# Fitting a minibinder to a response regulatory domain

The binder covers a helix and neighboring loops on a response regulatory domain-containing protein from Roseobacteraceae, a surface that mixes nonpolar and charged side chains. Structures and binding changes alike are computed predictions, not measurements.

Target sequence: MTIKILHLDDDPDILEIGRMALELNGVFDILQCMSGSEAVEAAKSFRPHVMLLDMMLPGTTGISVVEDLRRVPGLSQTPVIFMTARVQKDEVEKLMESGAAGVIPKPFDPVTLGGTILDILDQTAGEDTLAQAAGPS

Starting binder, a 68-residue minibinder: SAAKRRQRRRIAELRAADDGLLRQWEYWERRKKHAGGGELVAIEAEIKEVNRQIMALYRELIAVVRLP

The two are predicted to dock like this:
């Protein structure tokens, strides 16, 4: 099984290193975009299982791009992982409260990047069943 | 084997260099959080240079990890 990642970052070096890092795992199909508009358009046919988004983009933010991506049919529940410069714990908590599946600080460890994404996906999918989520209210 | 021992040693060397660069990165990021406008340009240039070095290191680390 291949996990489709939409990777958005305007820095070509980050994209290059990210692709090389994720290829170490051999389980990802990676589509890379350098702008929010490119990402939104590509997502319509690519149909990612997870979106890996830089927070800082020219003229916009990763949060604004997520809002556009979630309007694409079929992507409203797709996990979003933000990649951002190291930020305070409370800033990370705010991103998680807004619905992010995870936050990965930059610079990221290229050997562990894919494993980190898989761990986030397992936590998001496996621990949030409707029956279990209904219990702890 | 001798080849696997060389690979493990090189990975250890690269990870030690990474630790050093990450400490430099953390230092400049802390400086940035406390910086006034005049210092900010110089601090951002330092962060950019450390990031360049980290990316070069990561390219090498990935290449070494790929070796059979």
């Amino acid at each position: 099984m291949t996990i489709k990642i939409l990777h958005l970052d305007d820095d070509p070096d980050i994209l290059e290193i990210g692709r090389m890092a994720l290829e170490l795992n051999g389980v990802f199909d990676i589509l890379q975009c350098m702008s929010g508009s490119e990402a939104v358009e590509a997502a319509k046919s690519f149909r990612p299982h997870v979106m890996l988004l830089d927070m800082m983009l020219p003229g916009t933010t990763g949060i604004s791009v997520v809002e556009d991506l979630r309007r694409v049919p079929g992507l409203s529940q797709t996990p979003v992982i933000f990649m951002t410069a190291r930020v305070q714990k409370d800033e990370v908590e705010k991103l998680m409260e807004s619905g992010a599946a995870g936050v990965i600080p930059k610079p990221f460890d290229p050997v562990t990047l894919g494993g980190t994404i898989l761990d986030i996906l397992d936590q998001t999918a496996g621990e949030d069943t409707l029956a279990q989520a209904a219990g702890p209210s | 084997s001798a080849a696997k021992r060389r690979q493990r040693r090189r990975i250890a060397e690269l990870r030690a260099a990474d630790d050093g660069l990450l400490r430099q990165w953390e230092y400049w990021e802390r400086r940035k959080k406390h910086a006034g406008g005049g210092e900010l340009v110089a601090i951002e240039a330092e962060i950019k240079e450390v990031n360049r070095q980290i990316m070069a290191l990561y390219r090498e680390l990935i290449a070494v990890v790929r070796l059979p």

The binder meets the target with two helices. Each trial alters the current lead, the best design so far.

## Trial 1: R15Y/K33E

On the binder's first helix, Arg15 forms a salt bridge with target Asp109, and Lys33 grazes target Gln88. What happens when they become tyrosine and glutamate?

The pair is predicted to strengthen binding and becomes the current lead. Tyr15 hydrogen-bonds to Asp109 and rests against it, while Glu33 still only grazes Gln88. Binder Leu61 gains contact with target Pro110, though Met55 loses target Ile14 and Tyr58 loses its backbone hydrogen bond to target Phe108. Tyrosine may help by combining a donor with a broad ring, but neither change is tested alone.

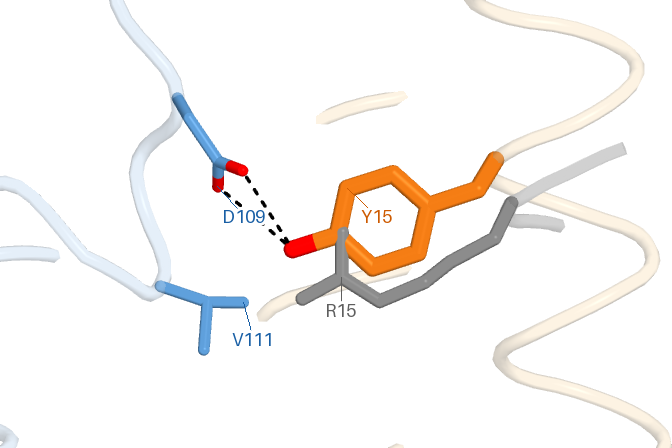
R15Y beside target Asp109 and Val111, with the old side chain gray, the new one orange and target residues blue. The close-ups each come from a single predicted structure, whose polar contacts are dashed; the description keeps to bonds found in a majority of the models.

## Trial 2: R59Y/I62F

On the binder's second helix, Arg59 forms salt bridges with target Asp13 and Glu16 and touches Ile17. Binder Ile62 nestles against target Met20, Ala21, Leu24 and Pro110. How do tyrosine and phenylalanine fare here?

They bring a large predicted loss, with no reliable placement of the binder. Tyrosine removes the charge facing the acidic residues, and phenylalanine may crowd the nonpolar patch.

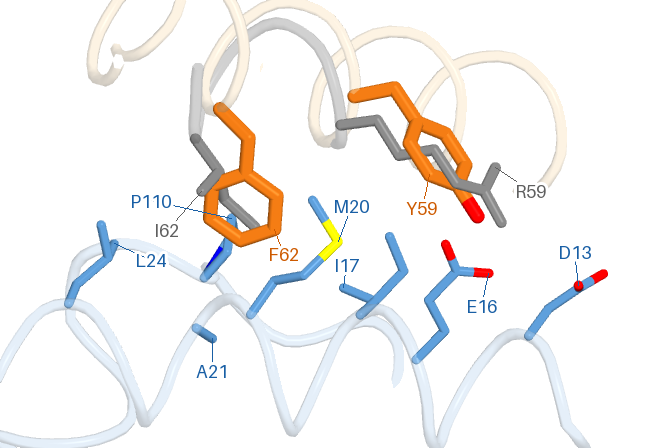
R59Y/I62F with target Asp13, Glu16, Ile17, Met20, Ala21, Leu24 and Pro110.

## Trial 3: Y58N/L61F

Also on the second helix, Tyr58 lies against target Ile17, Phe108 and Pro110, and Leu61 against Pro110 and Val111. What follows from asparagine at 58 and phenylalanine at 61?

Binding is predicted to weaken sharply, and the binding arrangement becomes uncertain. Small, polar asparagine probably cannot cover the surface that tyrosine does, and a ring three residues away may not compensate.

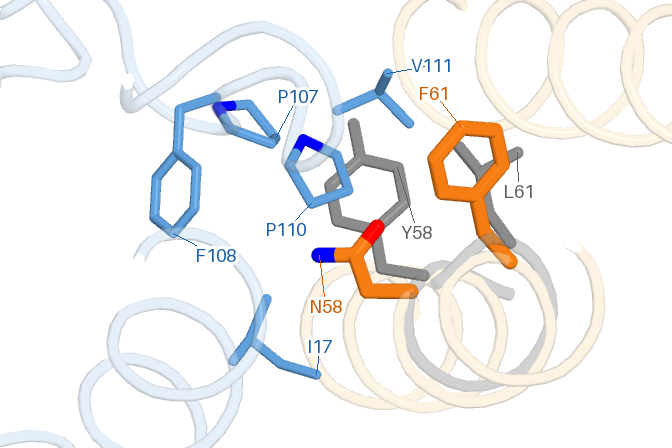
Y58N/L61F, laid onto the earlier design's pose, with target Ile17, Pro107, Phe108, Pro110 and Val111.

## Trial 4: R59Y/R66N

Binder Arg59 pairs with target Asp13 and Glu16, while Arg66, further along the second helix, pairs with target Glu23 and touches Leu24. What if they become tyrosine and asparagine?

The predicted loss is large, and no convincing complex emerges. Removing both positive charges plausibly weakens attraction to the acidic target helix, though their shares cannot be separated.

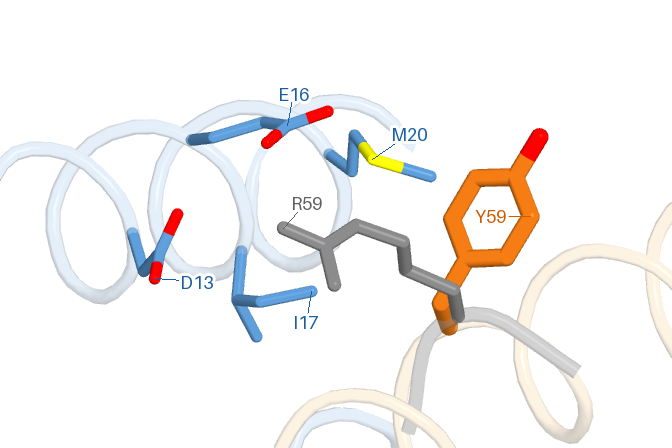
R59Y, laid onto the earlier design's pose, with target Asp13, Glu16, Ile17 and Met20.

## Trial 5: Y15E/I54T

Binder Tyr15 hydrogen-bonds to target Asp109, and Ile54, on the second helix, leans on target Pro107. What do glutamate and threonine do in their places?

They are predicted to weaken binding greatly, leaving the binder's position unresolved. Glutamate may repel Asp109, and threonine offers the proline less nonpolar surface.

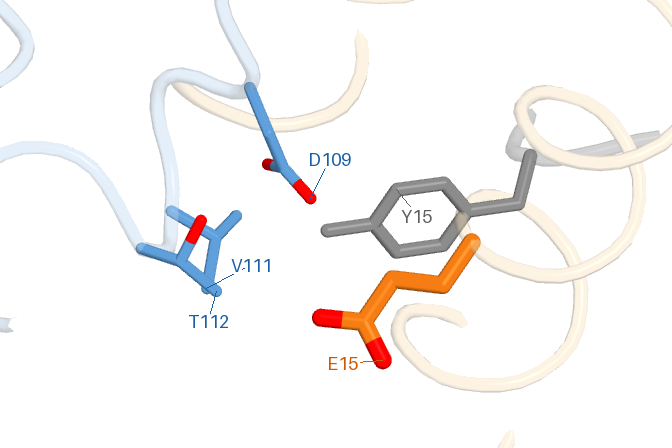
Y15E with target Asp109, Val111 and Thr112.

## Trial 6: M55G/R66H

On the second helix, Met55 touches target Ile17, while Arg66 reaches target Glu23 and Leu24. How does the binder respond to glycine at 55 and histidine at 66?

A large predicted loss follows, without a dependable model of the contacts. Glycine removes a side chain and tends to destabilize helices; histidine is shorter than arginine and mostly uncharged. Either could contribute.

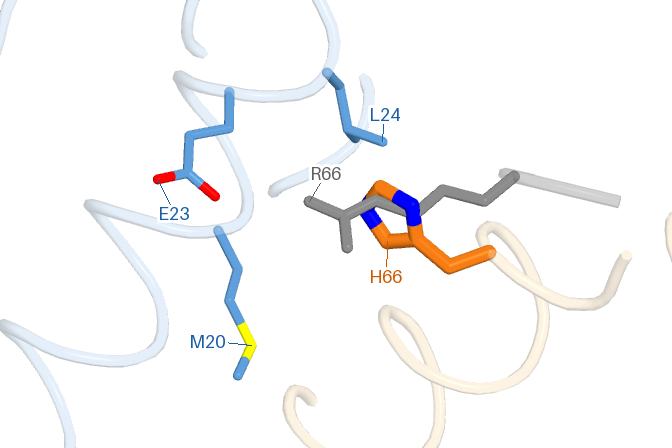
R66H with target Met20, Glu23 and Leu24.

## Trial 7: Y58Q/L61N

Binder Tyr58 and Leu61 together cover target Ile17, Phe108, Pro110 and Val111. What is the effect of glutamine and asparagine here?

Predicted binding falls steeply, and the binder finds no well-defined position. Polar amides are probably poor partners for this patch, since burying them costs hydrogen bonds to water.

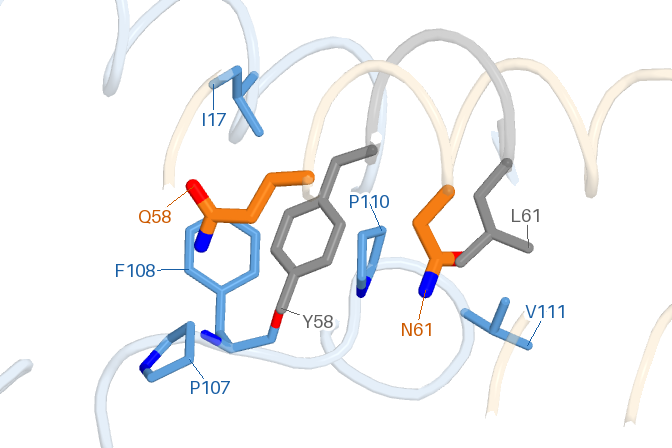
Y58Q/L61N with target Ile17, Pro107, Phe108, Pro110 and Val111.

## Trial 8: I62W/R66W

Binder Ile62 sits among target Met20, Ala21, Leu24 and Pro110, with Arg66 a turn away beside Glu23 and Leu24. What happens with tryptophan at both positions?

The result is a large predicted loss and an uncertain complex. Tryptophan is nonpolar but may be too bulky for the space isoleucine fills, and at 66 it also removes a positive charge.

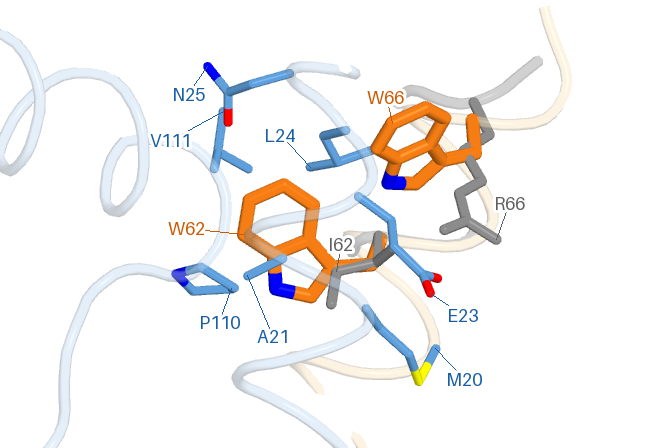
I62W/R66W, laid onto the earlier design's pose, with target Met20, Ala21, Glu23, Leu24, Asn25, Pro110 and Val111.

## Trial 9: I54M/I62F

Binder Ile54 contacts target Pro107, and Ile62 the patch around target Met20. How do methionine and phenylalanine compare with these isoleucines?

They are predicted to weaken binding severely, with no trustworthy placement. Both remain nonpolar, so shape is the likelier problem. Every ring tried at 62 accompanies a loss, although always alongside another change.

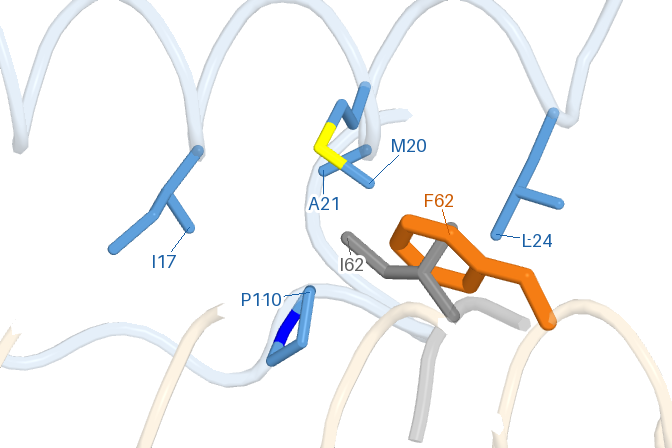
I62F with target Ile17, Met20, Ala21, Leu24 and Pro110.

## Trial 10: N51H

Asn51, on the binder's second helix, has no lasting target contact. What does histidine do there?

It yields a predicted gain and joins the current lead. His51 brushes target Asp11 and Ile14. Its ring may extend the edge of the interface, though such faint contacts explain the gain only partly.

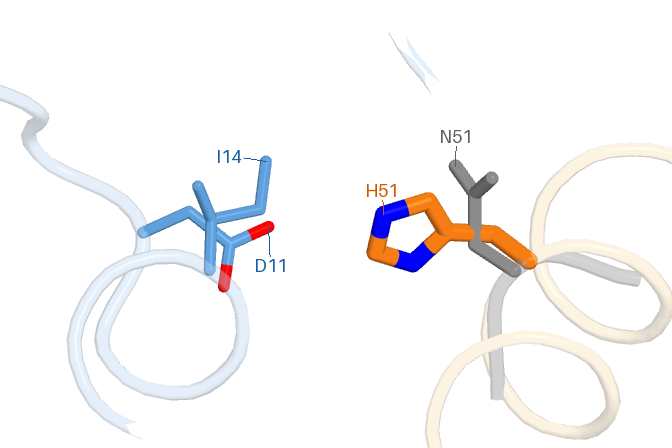
N51H with target Asp11 and Ile14.

## Trial 11: Y58H/L61V

Binder Tyr58 now touches target Pro107 as well as Ile17, Phe108 and Pro110, and Leu61 still meets Pro110 and Val111. What comes of histidine and valine?

The predicted loss is large, and the binder cannot be placed reliably. A ring and a nonpolar side chain remain, but both are smaller and may leave gaps. Because 58 and 61 always change together, their separate importance is unknown.

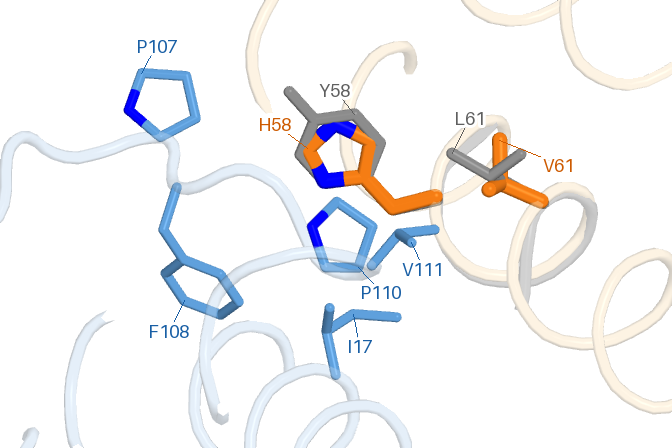
Y58H/L61V with target Ile17, Pro107, Phe108, Pro110 and Val111.

## Trial 12: E26D/R66K

Glu26, on the binder's first helix, initially paired with target Arg86 but now has no steady partner. Binder Arg66 contacts target Glu23, Leu24 and the Met20 backbone. What do aspartate and lysine bring?

The pair is predicted to strengthen binding and is carried forward. Asp26 has no steady contact either, and Lys66 keeps only Leu24. The contacts do not explain the gain, but they suggest that the Glu23 salt bridge is dispensable.

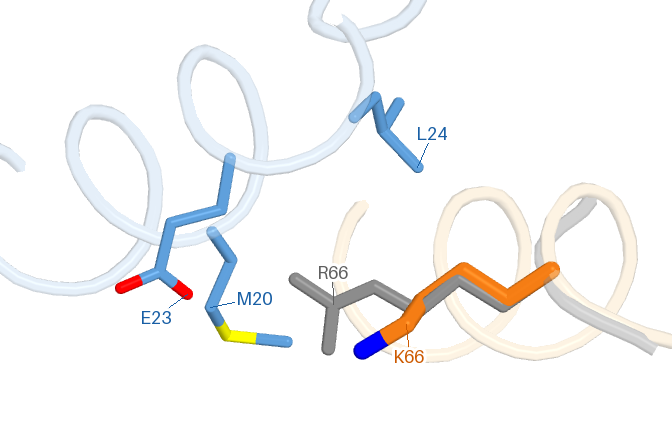
R66K with target Met20, Glu23 and Leu24.

## Trial 13: E33A/I54A

In the current lead, binder Glu33 hydrogen-bonds to target Gln88, and Ile54 rests on target Pro107. What if both become alanine?

Binding is predicted to weaken markedly. Neither alanine holds a target contact, and binder Met55, Tyr58 and Val65 lose touch with target Ile17, Phe108 and Leu24, respectively. These wider losses suggest that the second helix sits less snugly.

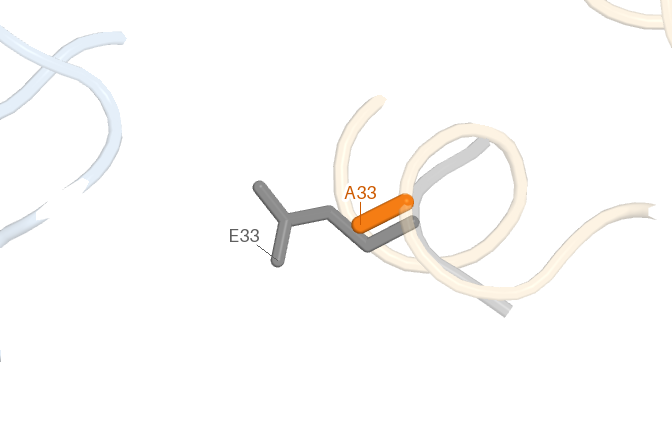
E33A, with the old binder laid onto the new pose and no target residue close enough to draw.

## Trial 14: L22I/E33A

Leu22, on the binder's first helix, also touches target Pro107, while Glu33 bonds to target Gln88. How do isoleucine and alanine fare?

Predicted binding is about the same, and the current lead stands. Ile22 keeps the proline contact, while Ala33 loses the hydrogen bond. That bond appears expendable, which points to I54A as the likelier cause of the previous loss.

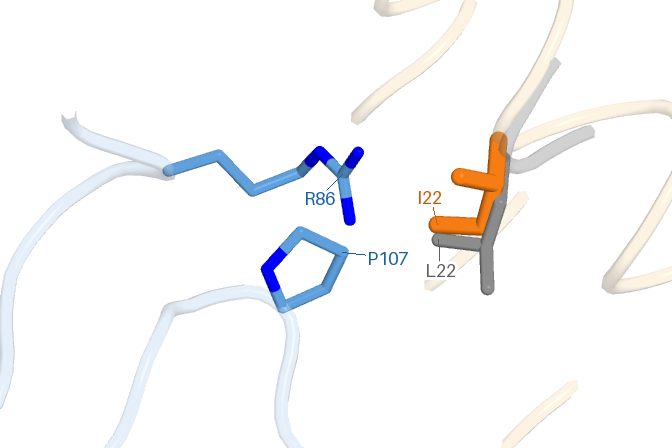
L22I with target Arg86 and Pro107.

## Trial 15: W25L

Trp25, on the binder's first helix, lies against target Pro107. What happens with leucine instead?

This change is predicted to weaken binding and is set aside. Leu25 still touches Pro107, but probably covers it less well than tryptophan's broad, flat ring.

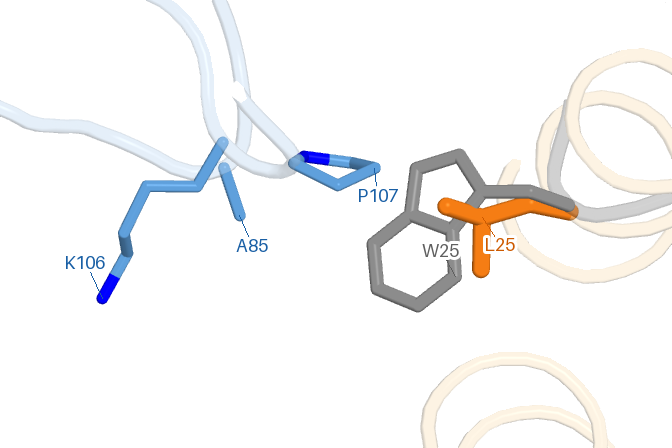
W25L with target Ala85, Lys106 and Pro107.

## Trial 16: I54L

Binder Ile54 presses on target Pro107. How does its isomer, leucine, compare?

Predicted binding is essentially unchanged, so isoleucine stays. Leu54 keeps the contact, and binder His51 gains a hydrogen bond to target Asp11 without evident benefit. Set beside the variants containing alanine, threonine or methionine, this suggests that 54 suits a branched, nonpolar side chain of this size.

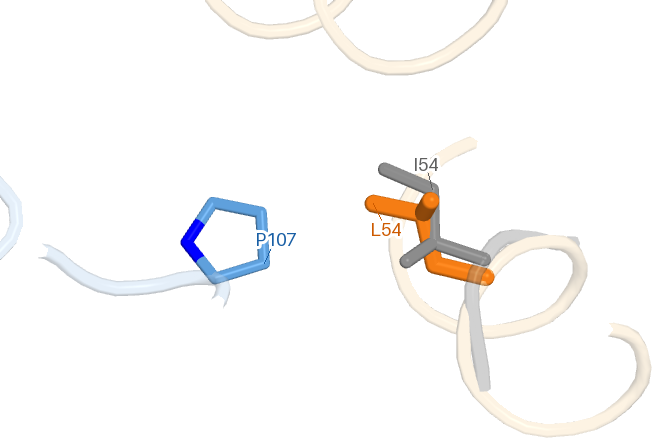
I54L with target Pro107.

## Trial 17: A17E/E29Y

Neither Ala17 nor Glu29, both on the binder's first helix, steadily touches the target. What follows from glutamate at 17 and tyrosine at 29?

They produce a predicted gain, and both are kept. Binder Glu17 makes no steady contact, while Tyr29 settles against target Ala85. That added packing is a plausible reason, though the tyrosine is not tested alone.

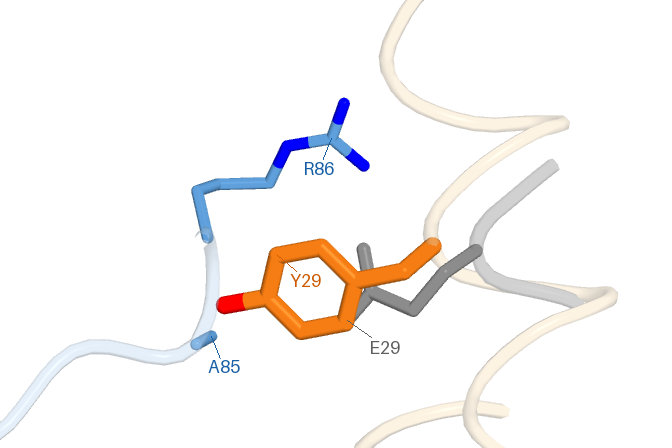
E29Y with target Ala85 and Arg86.

## The final design

The best design overall carries R15Y/A17E/E26D/E29Y/K33E/N51H/R66K. It is predicted to bind far more strongly than the start, with a confidently modelled interface.

Final sequence: SAAKRRQRRRIAELYAEDDGLLRQWDYWYRRKEHAGGGELVAIEAEIKEVHRQIMALYRELIAVVKLP

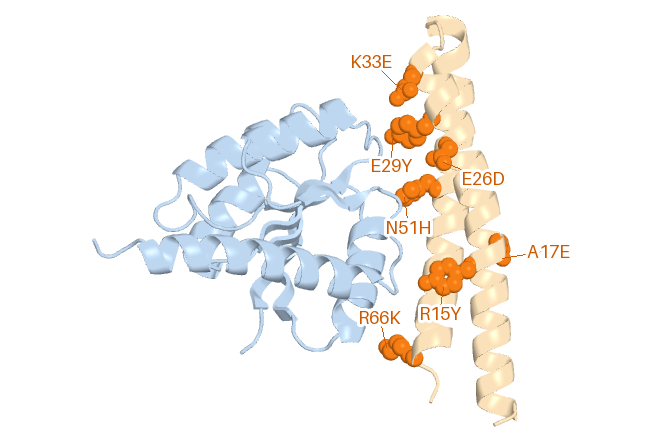
The final complex, with the target pale blue, the binder pale orange and side chains that differ from the start as orange spheres.

## What this target wants

The predictions favor a closely fitted nonpolar core. Binder Tyr58, Leu61 and Ile62 cover target Ile17, Met20, Leu24, Phe108, Pro110 and Val111, with binder Met55 alongside. Around target Pro107, they favor tryptophan at binder position 25 and accept leucine or isoleucine at 22 and 54.

At the rim, the favored design sets binder Arg59 against target Asp13 and Glu16, Tyr15 against Asp109, His51 against Ile14, Tyr29 against Ala85 and Lys66 against Leu24. Binder Glu33 finishes in a salt bridge with target Arg86, although that position tolerated alanine earlier.

The predictions argue against leucine at 25 and, less certainly because the changes come in pairs, against small or polar replacements at 54, 55, 58 and 61, rings at 62, an acid at 15 and loss of the positive charge at 59 or 66.